The target is a STAS/SEC14 domain-containing protein from Myxococcota, of which the sequence used here may represent a single domain.

Target sequence: MFRGVSNSELGLAVGVFSGDSNTDADYARYVEWLSDLLARHRHLARPVLVQIVERGNPVPNARWRIRIAEAARAVPSDALFVLVSDSALVRGTARAIGWLAPRAYEMRVCADIEEGLSVVEAWRGVALPELRELHDRACGRVGQAL

The binder is an antibody Fv, with residues numbered sequentially along each chain.

Starting design: VH: DVQLQESGPSLVKPSQTLSLTCSVTGDSITRQYWSWIRKFPGNRLEYMGYVSSKGLTKYNPSLKSRISITRDTSKNQYYLDLNSVTTEDTATYYCANDAGRYWGQGTLVTVSA VL: DIVLTQSPATLSVTPGNSVSLSCRASQSVSKALHWYQQKSHESPRLLIKYASRRESGIPSRFRGRGRGTRFRLSINSVETEDFGMYFCQQSMTRPLTFGGGTKLEIK

Folding the sequences together gives this model.
């Protein structure tokens, strides 16, 4: 399953793939969300996208990787892309072939969400609590107190 | 401890190319974005452009065909070339990381016959 | 390009008093507005990022606020080391632009 959210005031976006599988509809939603995000943010300086692949969620197949790469052609060279997964396979695949190939932007691959958030904060040079808020929204946890 | 230092000539003749070097210590230039900013007489600051961690560049449209930013990762240096200068290019030139935390001391370049 | 207009151009203050500096953007920059200090013969020093977020090591007497097109930098109980130039800078839209500056000087 895919869910994506953004904060256009700060040029931040968070996408989450969750569950043990994705349907073609899940990938189609991701490609559409990514294309819309890049169009809406085309004038923003230094935009950030954090992509989370949760435990058990697979690497996209070759057909969907091609579709993702096509949508990603609009990613500007001053963007930061952070891939987060605790899966060595997902991280290894992202390093070998890139998630949003072709790659003209800064890419970082992280093992956990805290590392990913820290990378963005270091890159922006400031604390960004909105990243945690976006992550919670993308996971569907907004408004829950546990 | 990231430190930046500008170097180059302090006097350039009109129509020539202004060339500056930024030497970076304390981090690899492949880990950040690096910028050039200039301050004109009268305290007006202008963002000139950057080189990315992957060596890609983007320039202020006001400087478009006149500006080139390059780098040498083996020397941990990046460079500014500004072509066809006029007296209006007289300014203090700064190198900085693009996030704005680290700046060089600045170097005054005068364009005069 | 986004034009940032700073006012006043010069602000005279006695140490110990408080001041407020203005930055107005020609169009919305949301929160992507940053403040720098530059003293004579020194490099710019980052004070505030994203309107209100103090850089590490910046004293709490520096406070930023604003969103959209209107921003302020406040300095409570100005100290002698605070005199110099103050610039705002936006990072919302390419190209990045700076304001014309406010000179803070001793009264």
């Amino acid at each position: 399953m895919f869910r994506g959210v953004s904060n256009s005031e700060l040029g931040l976006a968070v996408g989450v793939f969750s569950g043990d599988s994705n349907t073609d509809a899940d990938y189609a939603r991701y490609v559409e969300w990514l294309s819309d995000l890049l169009a809406r943010h085309r004038h923003l300086a230094r935009p950030v996208l954090v992509q989370i692949v949760e435990r058990g969620n697979p690497v996209p197949n070759a057909r969907w990787r091609i579709r993702i790469a096509e949508a990603a052609r609009a990613v500007p060279s001053d963007a930061l892309f952070v891939l987060v997964s605790d899966s060595a396979l997902v991280r290894g695949t992202a390093r070998a072939i890139g998630w949003l190939a072709p790659r003209a932007y800064e890419m970082r691959v992280c093992a956990d969400i805290e590392e990913g958030l820290s990378v963005v904060e270091a890159w922006r040079g400031v604390a960004l609590p909105e990243l945690r808020e976006l992550h919670d929204r993308a996971c569907g946890r907004v408004g829950q107190a546990l | 401890d990231v430190q930046l230092q500008e170097s180059g000539p302090s006097l350039v003749k009109p129509s020539q190319t202004l060339s500056l070097t930024c030497s970076v210590t304390g981090d690899s230039i492949t880990r950040q974005y690096w910028s050039w900013i200039r301050k004109f007489p009268g305290n007006r600051l202008e963002y000139m452009g950057y080189v990315s961690s992957k060596g890609l560049t983007k320039y202020n449209p006001s400087l478009k065909s006149r500006i080139s930013i390059t780098r040498d990762t083996s020397k941990n240096q990046y460079y500014l070339d500004l072509n066809s200068v006029t007296t209006e290019d007289t300014a203090t030139y700064y190198c900085a990381n693009d996030a704005g935390r680290y700046w060089g001391q600045g170097t005054l370049v005068t364009v005069s016959a | 390009d986004i034009v940032l207009t700073q006012s006043p151009a010069t602000l005279s203050v006695t140490p110990g008093n408080s001041v407020s500096l203005s930055c107005r953007a020609s169009q919305s920059v949301s929160k992507a507005l940053h403040w720098y200090q530059q003293k004579s013969h020194e490099s710019p020093r980052l004070l505030i990022k994203y309107a209100s977020r103090r850089e590490s090591g910046i004293p709490s007497r520096f406070r930023g606020r604003g969103r959209g097109t209107r921003f302020r930098l406040s300095i409570n109980s100005v100290e002698t080391e605070d005199f110099g130039m103050y610039f705002c800078q936006q990072s919302m839209t390419r190209p990045l632009t700076f304001g014309g500056g406010t000179k803070l000087e001793i009264k």

The site consists largely of target loops, around Glu9, Arg46 and Asp78, together with the strand carrying Glu106 and the stretch from Trp123 to Glu130 that links two helices. All structures and binding effects described here are computed, not measured. Each mutant is built on, and compared with, the best design so far, termed the incumbent.

The first mutant changes heavy-chain Lys54 to Arg in CDR-H2, where the lysine lies near the like charge of target Arg103. Predicted binding is improved, and this mutant becomes the incumbent. Arg54 remains near Arg103, but hydrogen-bonds to the target backbone at Tyr105 and rests against Glu106, while heavy-chain Tyr47 and Tyr50 gain contacts with target Arg46. The longer reach of arginine probably supplies interactions that offset the repulsion.

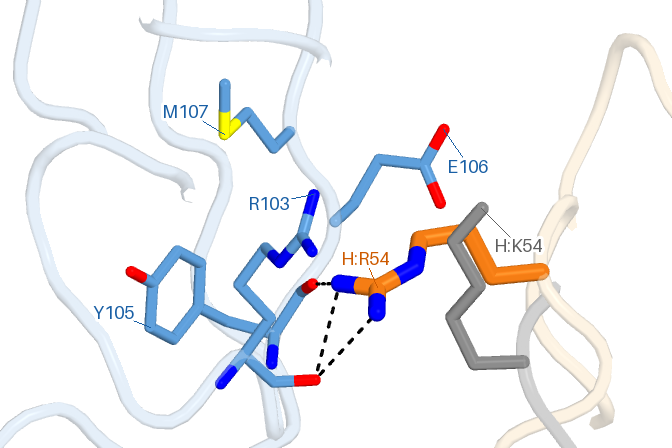
Heavy-chain Lys54 to Arg, with the old side chain in gray, the new one in orange, and target Arg103, Tyr105, Glu106 and Met107 in blue. Each close-up shows one of several predicted models, with close polar atoms joined by dashes; the text follows the consensus of the predictions, so the two can differ.

In CDR-L1, light-chain Lys31 to Ile replaces a residue that only grazes target Glu9 and Leu10. Predicted binding is essentially unchanged, so the incumbent stands. The isoleucine makes a nonpolar contact with Leu10, but heavy-chain Tyr47 and Tyr50 lose hold of target Arg46, and these changes may cancel.

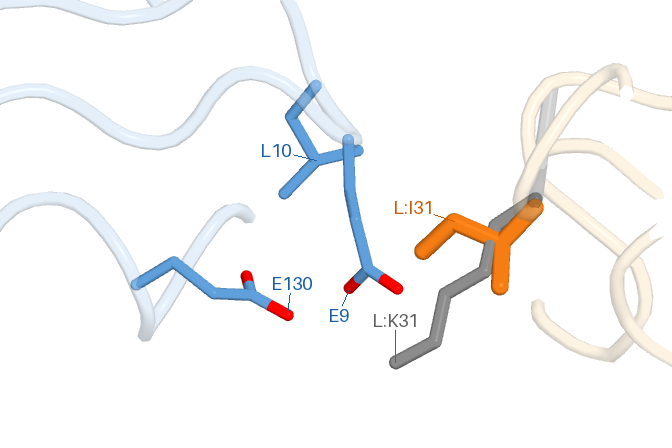
Light-chain Lys31 to Ile, beside target Glu9, Leu10 and Glu130.

The next mutant combines light-chain Lys49 to Arg with Tyr50 to His. The framework lysine hydrogen-bonds to the backbone of target Arg124, the CDR-L2 tyrosine bonds to Arg124 and touches Leu10, and both lie against Val126. The mutant ranks far lower and is discarded. Its complex cannot be modelled with confidence, so new contacts cannot be assigned and neither mutation can be singled out.

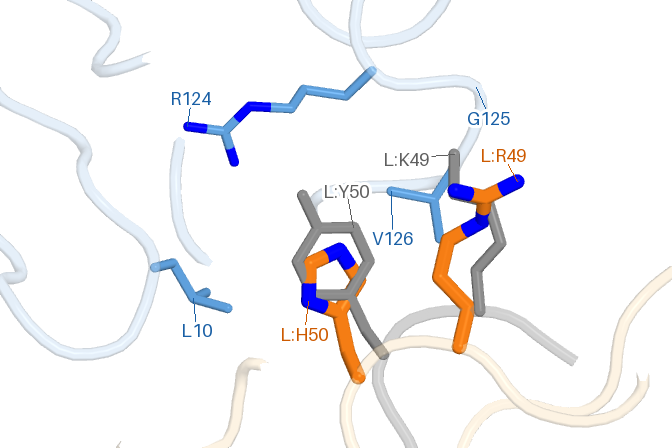
Light-chain Lys49 to Arg and Tyr50 to His, with target Leu10, Arg124, Gly125 and Val126.

Light-chain Glu55 to Ser alters a CDR-L2 residue in marginal contact with target Gly125. The mutation is predicted to be tolerated but brings no clear gain, and it is not retained. The serine has no consistent partner on the target, suggesting that this position contributes little.

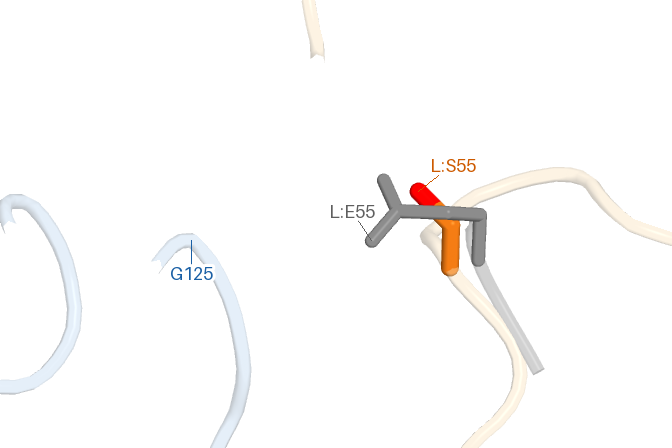
Light-chain Glu55 to Ser, near target Gly125.

Light-chain Ser30 to Asn is then paired with light-chain Leu96 to Glu. The serine touches target Glu9 and hydrogen-bonds to its backbone, while the leucine, in CDR-L3, lies against target Arg46. The predicted effect is negative, and both are dropped. Asn30 still touches Glu9 and bonds instead to the backbone of Ser8, whereas Glu96 forms no lasting contact despite being opposite in charge to Arg46. Heavy-chain Tyr47 and Tyr50 also release that arginine. Disturbed packing around Arg46 is a plausible cause, although the mutations are not tested separately.

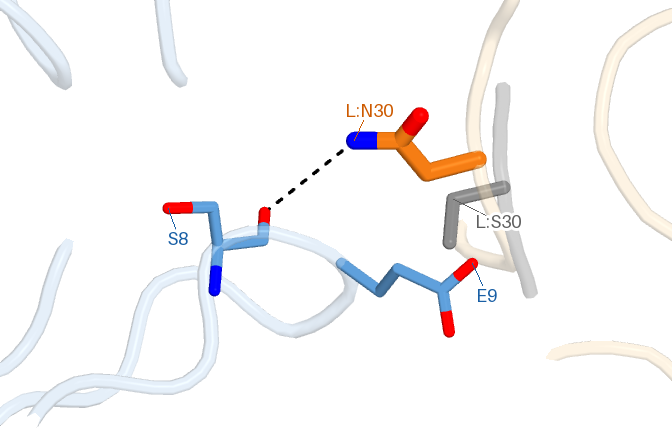
Light-chain Ser30 to Asn, with target Ser8 and Glu9.

Heavy-chain Ala99 to Asp puts a charge in CDR-H3, where the alanine brushes target Trp123, Arg124 and Gly125. Predicted binding is reduced, and alanine stays. The aspartate only skims Gly125, and heavy-chain tyrosines lose contacts with target Arg46 and Glu106. A carboxylate without a partner probably suits this spot less well than a methyl group.

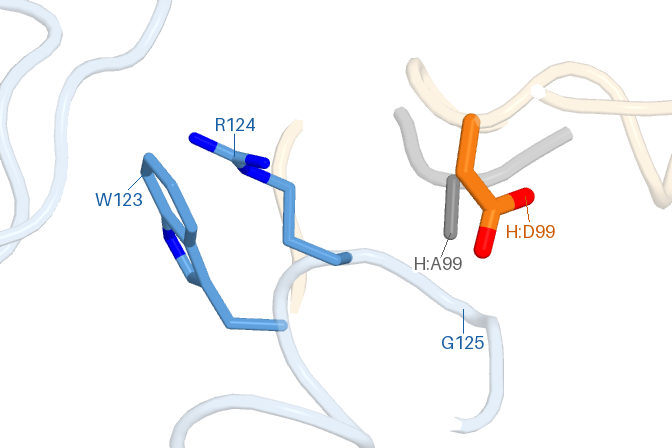
Heavy-chain Ala99 to Asp, beside target Trp123, Arg124 and Gly125.

Light-chain Arg94 to Gln concerns a CDR-L3 residue that hydrogen-bonds to the target backbone at Arg42 and Leu44, contacts Ala45 and Pro76, and forms a salt bridge with Asp78. The mutation is predicted to be severely damaging and is rejected. Glutamine keeps the Ala45 contact and hydrogen-bonds to Asp78, but the salt bridge and backbone bonds disappear. A shorter, neutral side chain apparently cannot tie these two target loops together.

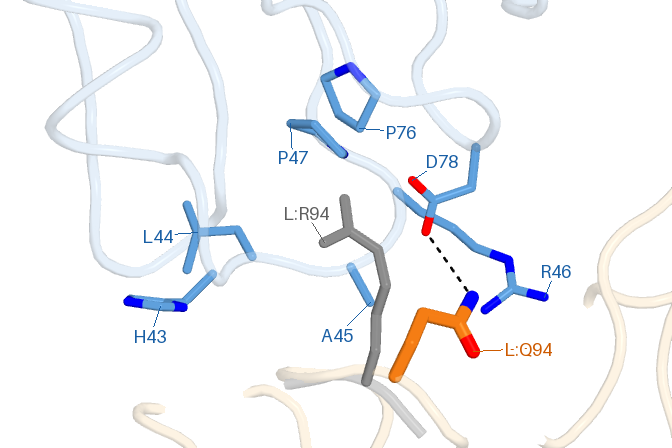
Light-chain Arg94 to Gln, among target His43 to Pro47, Pro76 and Asp78.

Light-chain Lys49 to Thr is a single mutation of the lysine that reaches the target's Arg124 backbone and Val126. It ranks much worse, leaving the incumbent in place. Threonine loses the hydrogen bond and scarcely meets Val126, and heavy-chain contacts with target Arg46 and Glu106 also lapse. It is probably too short to replace either the amine or the aliphatic stem of lysine.

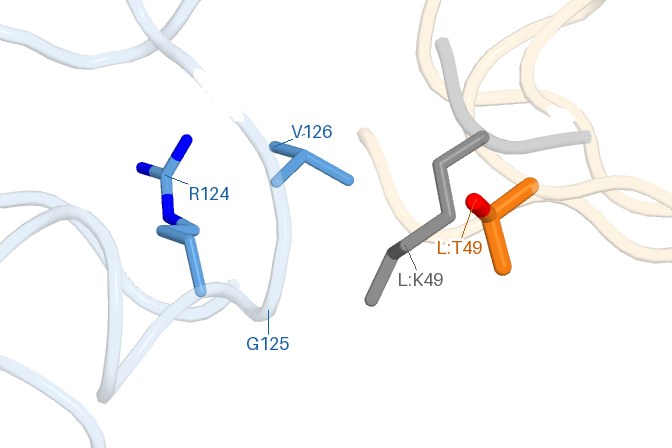
Light-chain Lys49 to Thr, opposite target Arg124, Gly125 and Val126.

Another mutant joins heavy-chain Arg101 to His, in CDR-H3, with light-chain Thr93 to Tyr, in CDR-L3. The arginine has only slight contact with target Gly125, as does the threonine with His43 and Ala45. The predicted effect is positive, and both mutations enter the incumbent. His101 sits against Gly125 and hydrogen-bonds to its backbone, while Tyr93 lies against His43 and Leu44. Each ring fills a loose contact, but this comparison cannot apportion the benefit.

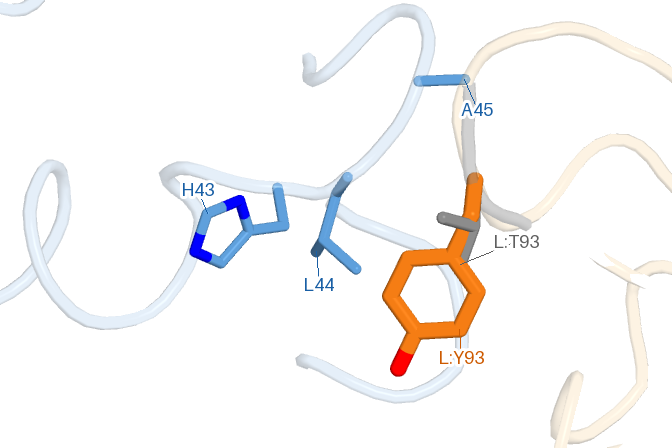
Light-chain Thr93 to Tyr, with target His43, Leu44 and Ala45.

Heavy-chain Lys58 to Val replaces a CDR-H2 residue that hardly reaches target Ser77. The mutation is predicted to be advantageous and is carried forward. Valine nestles against Ser77 and Asp78, and a hydrogen bond to target Glu106 passes from heavy-chain Ser53 to Ser52. A compact side chain seems to fit this loop better than a flexible cation, even with an acid nearby.

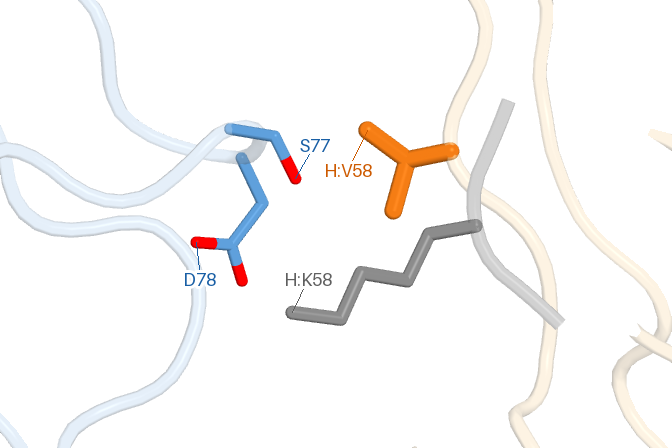
Heavy-chain Lys58 to Val, beside target Ser77 and Asp78.

Light-chain Tyr93 to Thr restores the original residue in place of the ring lying against target His43 and Leu44. This mutant ranks lower, so tyrosine is kept. Threonine again only grazes His43 and Ala45. The reversion isolates a contribution from Tyr93, probably through its larger contact surface, but leaves that of heavy-chain His101 unresolved.

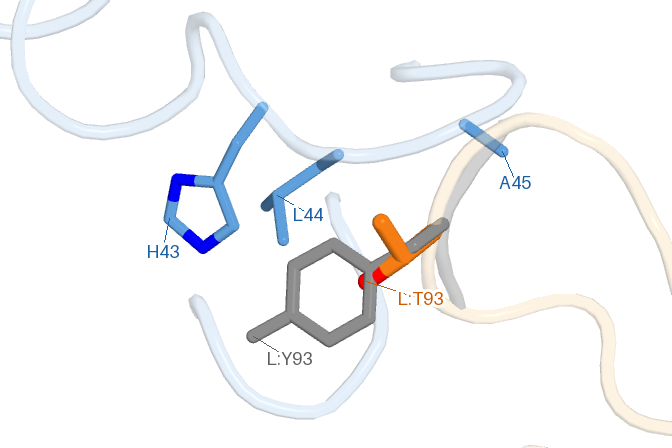
Light-chain Tyr93 to Thr, with target His43, Leu44 and Ala45.

Light-chain Arg53 to Gly removes a CDR-L2 side chain that contacts target Val126, hydrogen-bonds to the Ala127 backbone and forms a salt bridge with Glu130. Predicted binding is greatly reduced, and the incumbent is retained. Glycine makes no stable contact, and heavy-chain His101 also parts from target Gly125. The arginine therefore appears to secure this whole stretch of the target.

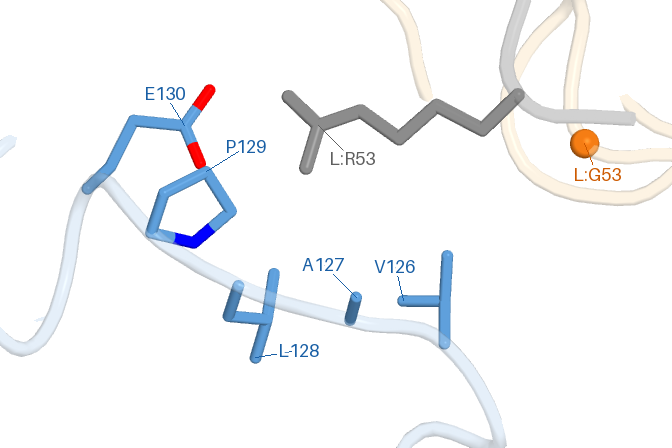
Light-chain Arg53 to Gly, alongside target Val126 to Glu130.

Heavy-chain Asp98 to Glu lengthens a CDR-H3 acid that forms a salt bridge with target Arg46 and a hydrogen bond with Trp123. The mutant ranks far worse and is set aside. Glutamate preserves the salt bridge but not the Trp123 bond, and heavy-chain hydrogen bonds are lost between Tyr47 and target Arg46 and between Ser52 and target Glu106. Charge alone seems insufficient, with the extra methylene probably displacing the surrounding network.

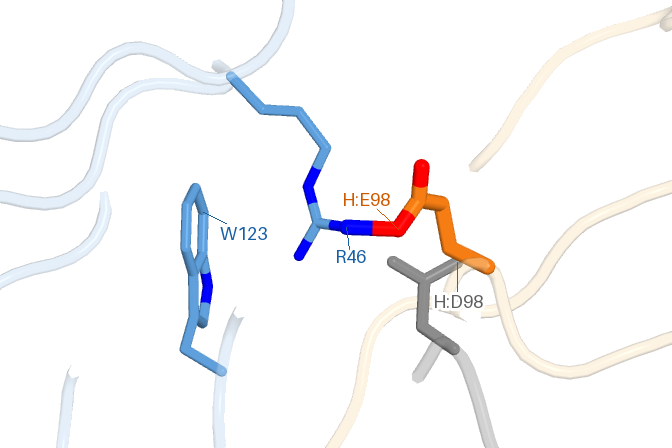
Heavy-chain Asp98 to Glu, with target Arg46 and Trp123.

Heavy-chain Leu56 to Phe is combined with light-chain Ser30 to His. The leucine, in CDR-H2, rests on target Tyr105, and the serine on target Glu9. The predicted effect is negative, and neither is adopted. Phe56 touches both Ala104 and Tyr105, His30 keeps the Glu9 contact, and heavy-chain Ser53 gains hydrogen bonds to target Glu106 and Arg108. These contacts do not explain the decline, which cannot be assigned to either mutation.

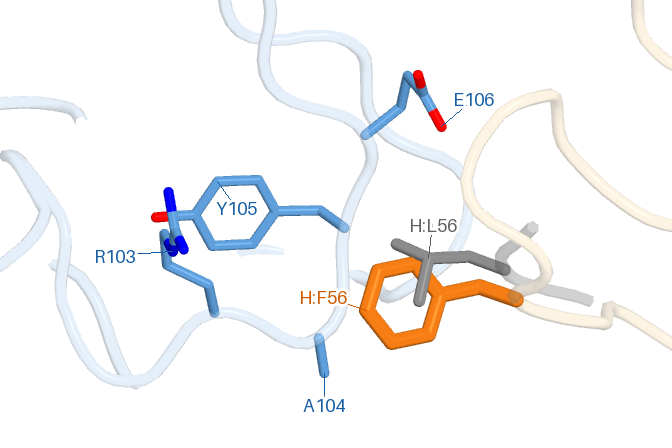
Heavy-chain Leu56 to Phe, beside target Arg103, Ala104, Tyr105 and Glu106.

Heavy-chain Asp98 to Tyr substitutes an aromatic ring for the acid that links target Arg46 and Trp123. It is predicted to be strongly damaging, so aspartate remains. Tyrosine lies against Arg46 but makes neither the salt bridge nor the Trp123 bond, and heavy-chain Tyr47 and Tyr50 lose their Arg46 contacts. Taken with the glutamate mutant, this suggests that the position needs both negative charge and short reach.

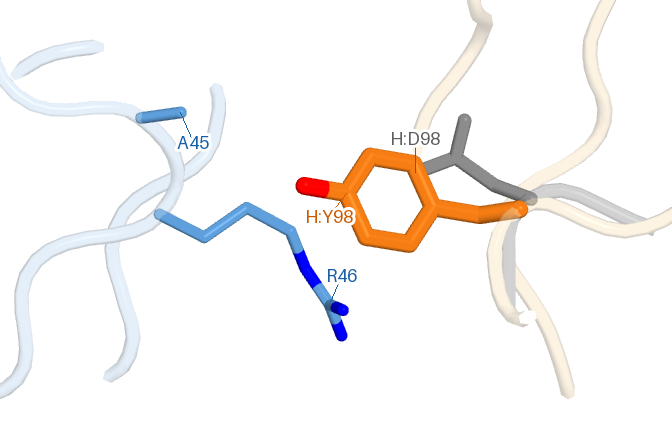
Heavy-chain Asp98 to Tyr near target Ala45 and Arg46, with the old binder superposed on the new pose.

The best design overall carries heavy-chain Lys54 to Arg, Lys58 to Val and Arg101 to His, together with light-chain Thr93 to Tyr. It ranks far higher than the starting design, and its interface is predicted with confidence.

Final design: VH: DVQLQESGPSLVKPSQTLSLTCSVTGDSITRQYWSWIRKFPGNRLEYMGYVSSRGLTVYNPSLKSRISITRDTSKNQYYLDLNSVTTEDTATYYCANDAGHYWGQGTLVTVSA VL: DIVLTQSPATLSVTPGNSVSLSCRASQSVSKALHWYQQKSHESPRLLIKYASRRESGIPSRFRGRGRGTRFRLSINSVETEDFGMYFCQQSMYRPLTFGGGTKLEIK

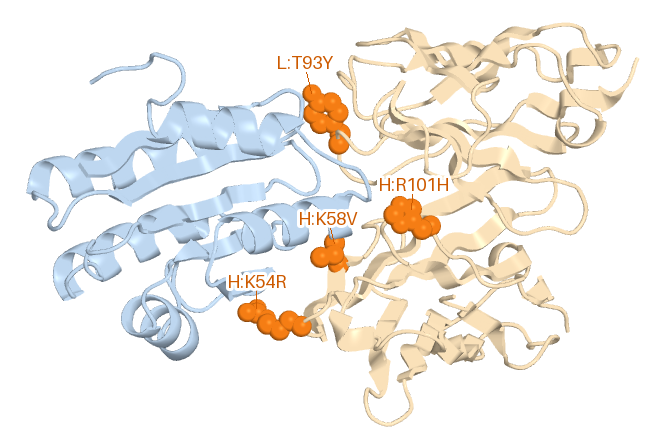
The whole final complex, with the target in pale blue, the binder in pale orange and the side chains that differ from the start as orange spheres.

For this target, the predictions favor side chains that match both the chemistry and the distance of their partners. The interface rests on a short acid at heavy-chain position 98, facing target Arg46 and Trp123, and on long basic residues in the light chain: Arg94 for Asp78 and the Arg42 and Leu44 backbone, Lys49 for the Arg124 backbone and Val126, and Arg53 for the Ala127 backbone and Glu130. Around these, the predictions favor arginine at heavy-chain 54 to reach the Tyr105 backbone, a compact nonpolar residue at heavy-chain 58 against Ser77 and Asp78, and an aromatic ring at light-chain 93 against His43 and Leu44. Heavy-chain His101 is compatible with Gly125, although its own benefit is not established.

The changes to avoid are shortening and neutralizing the light-chain basic anchors, enlarging heavy-chain Asp98 even with its charge preserved, and placing an acid at heavy-chain 99. Light-chain Tyr50 and Leu96 and heavy-chain Leu56 are more tentatively worth keeping, since each is replaced only in a double mutant that ranks lower.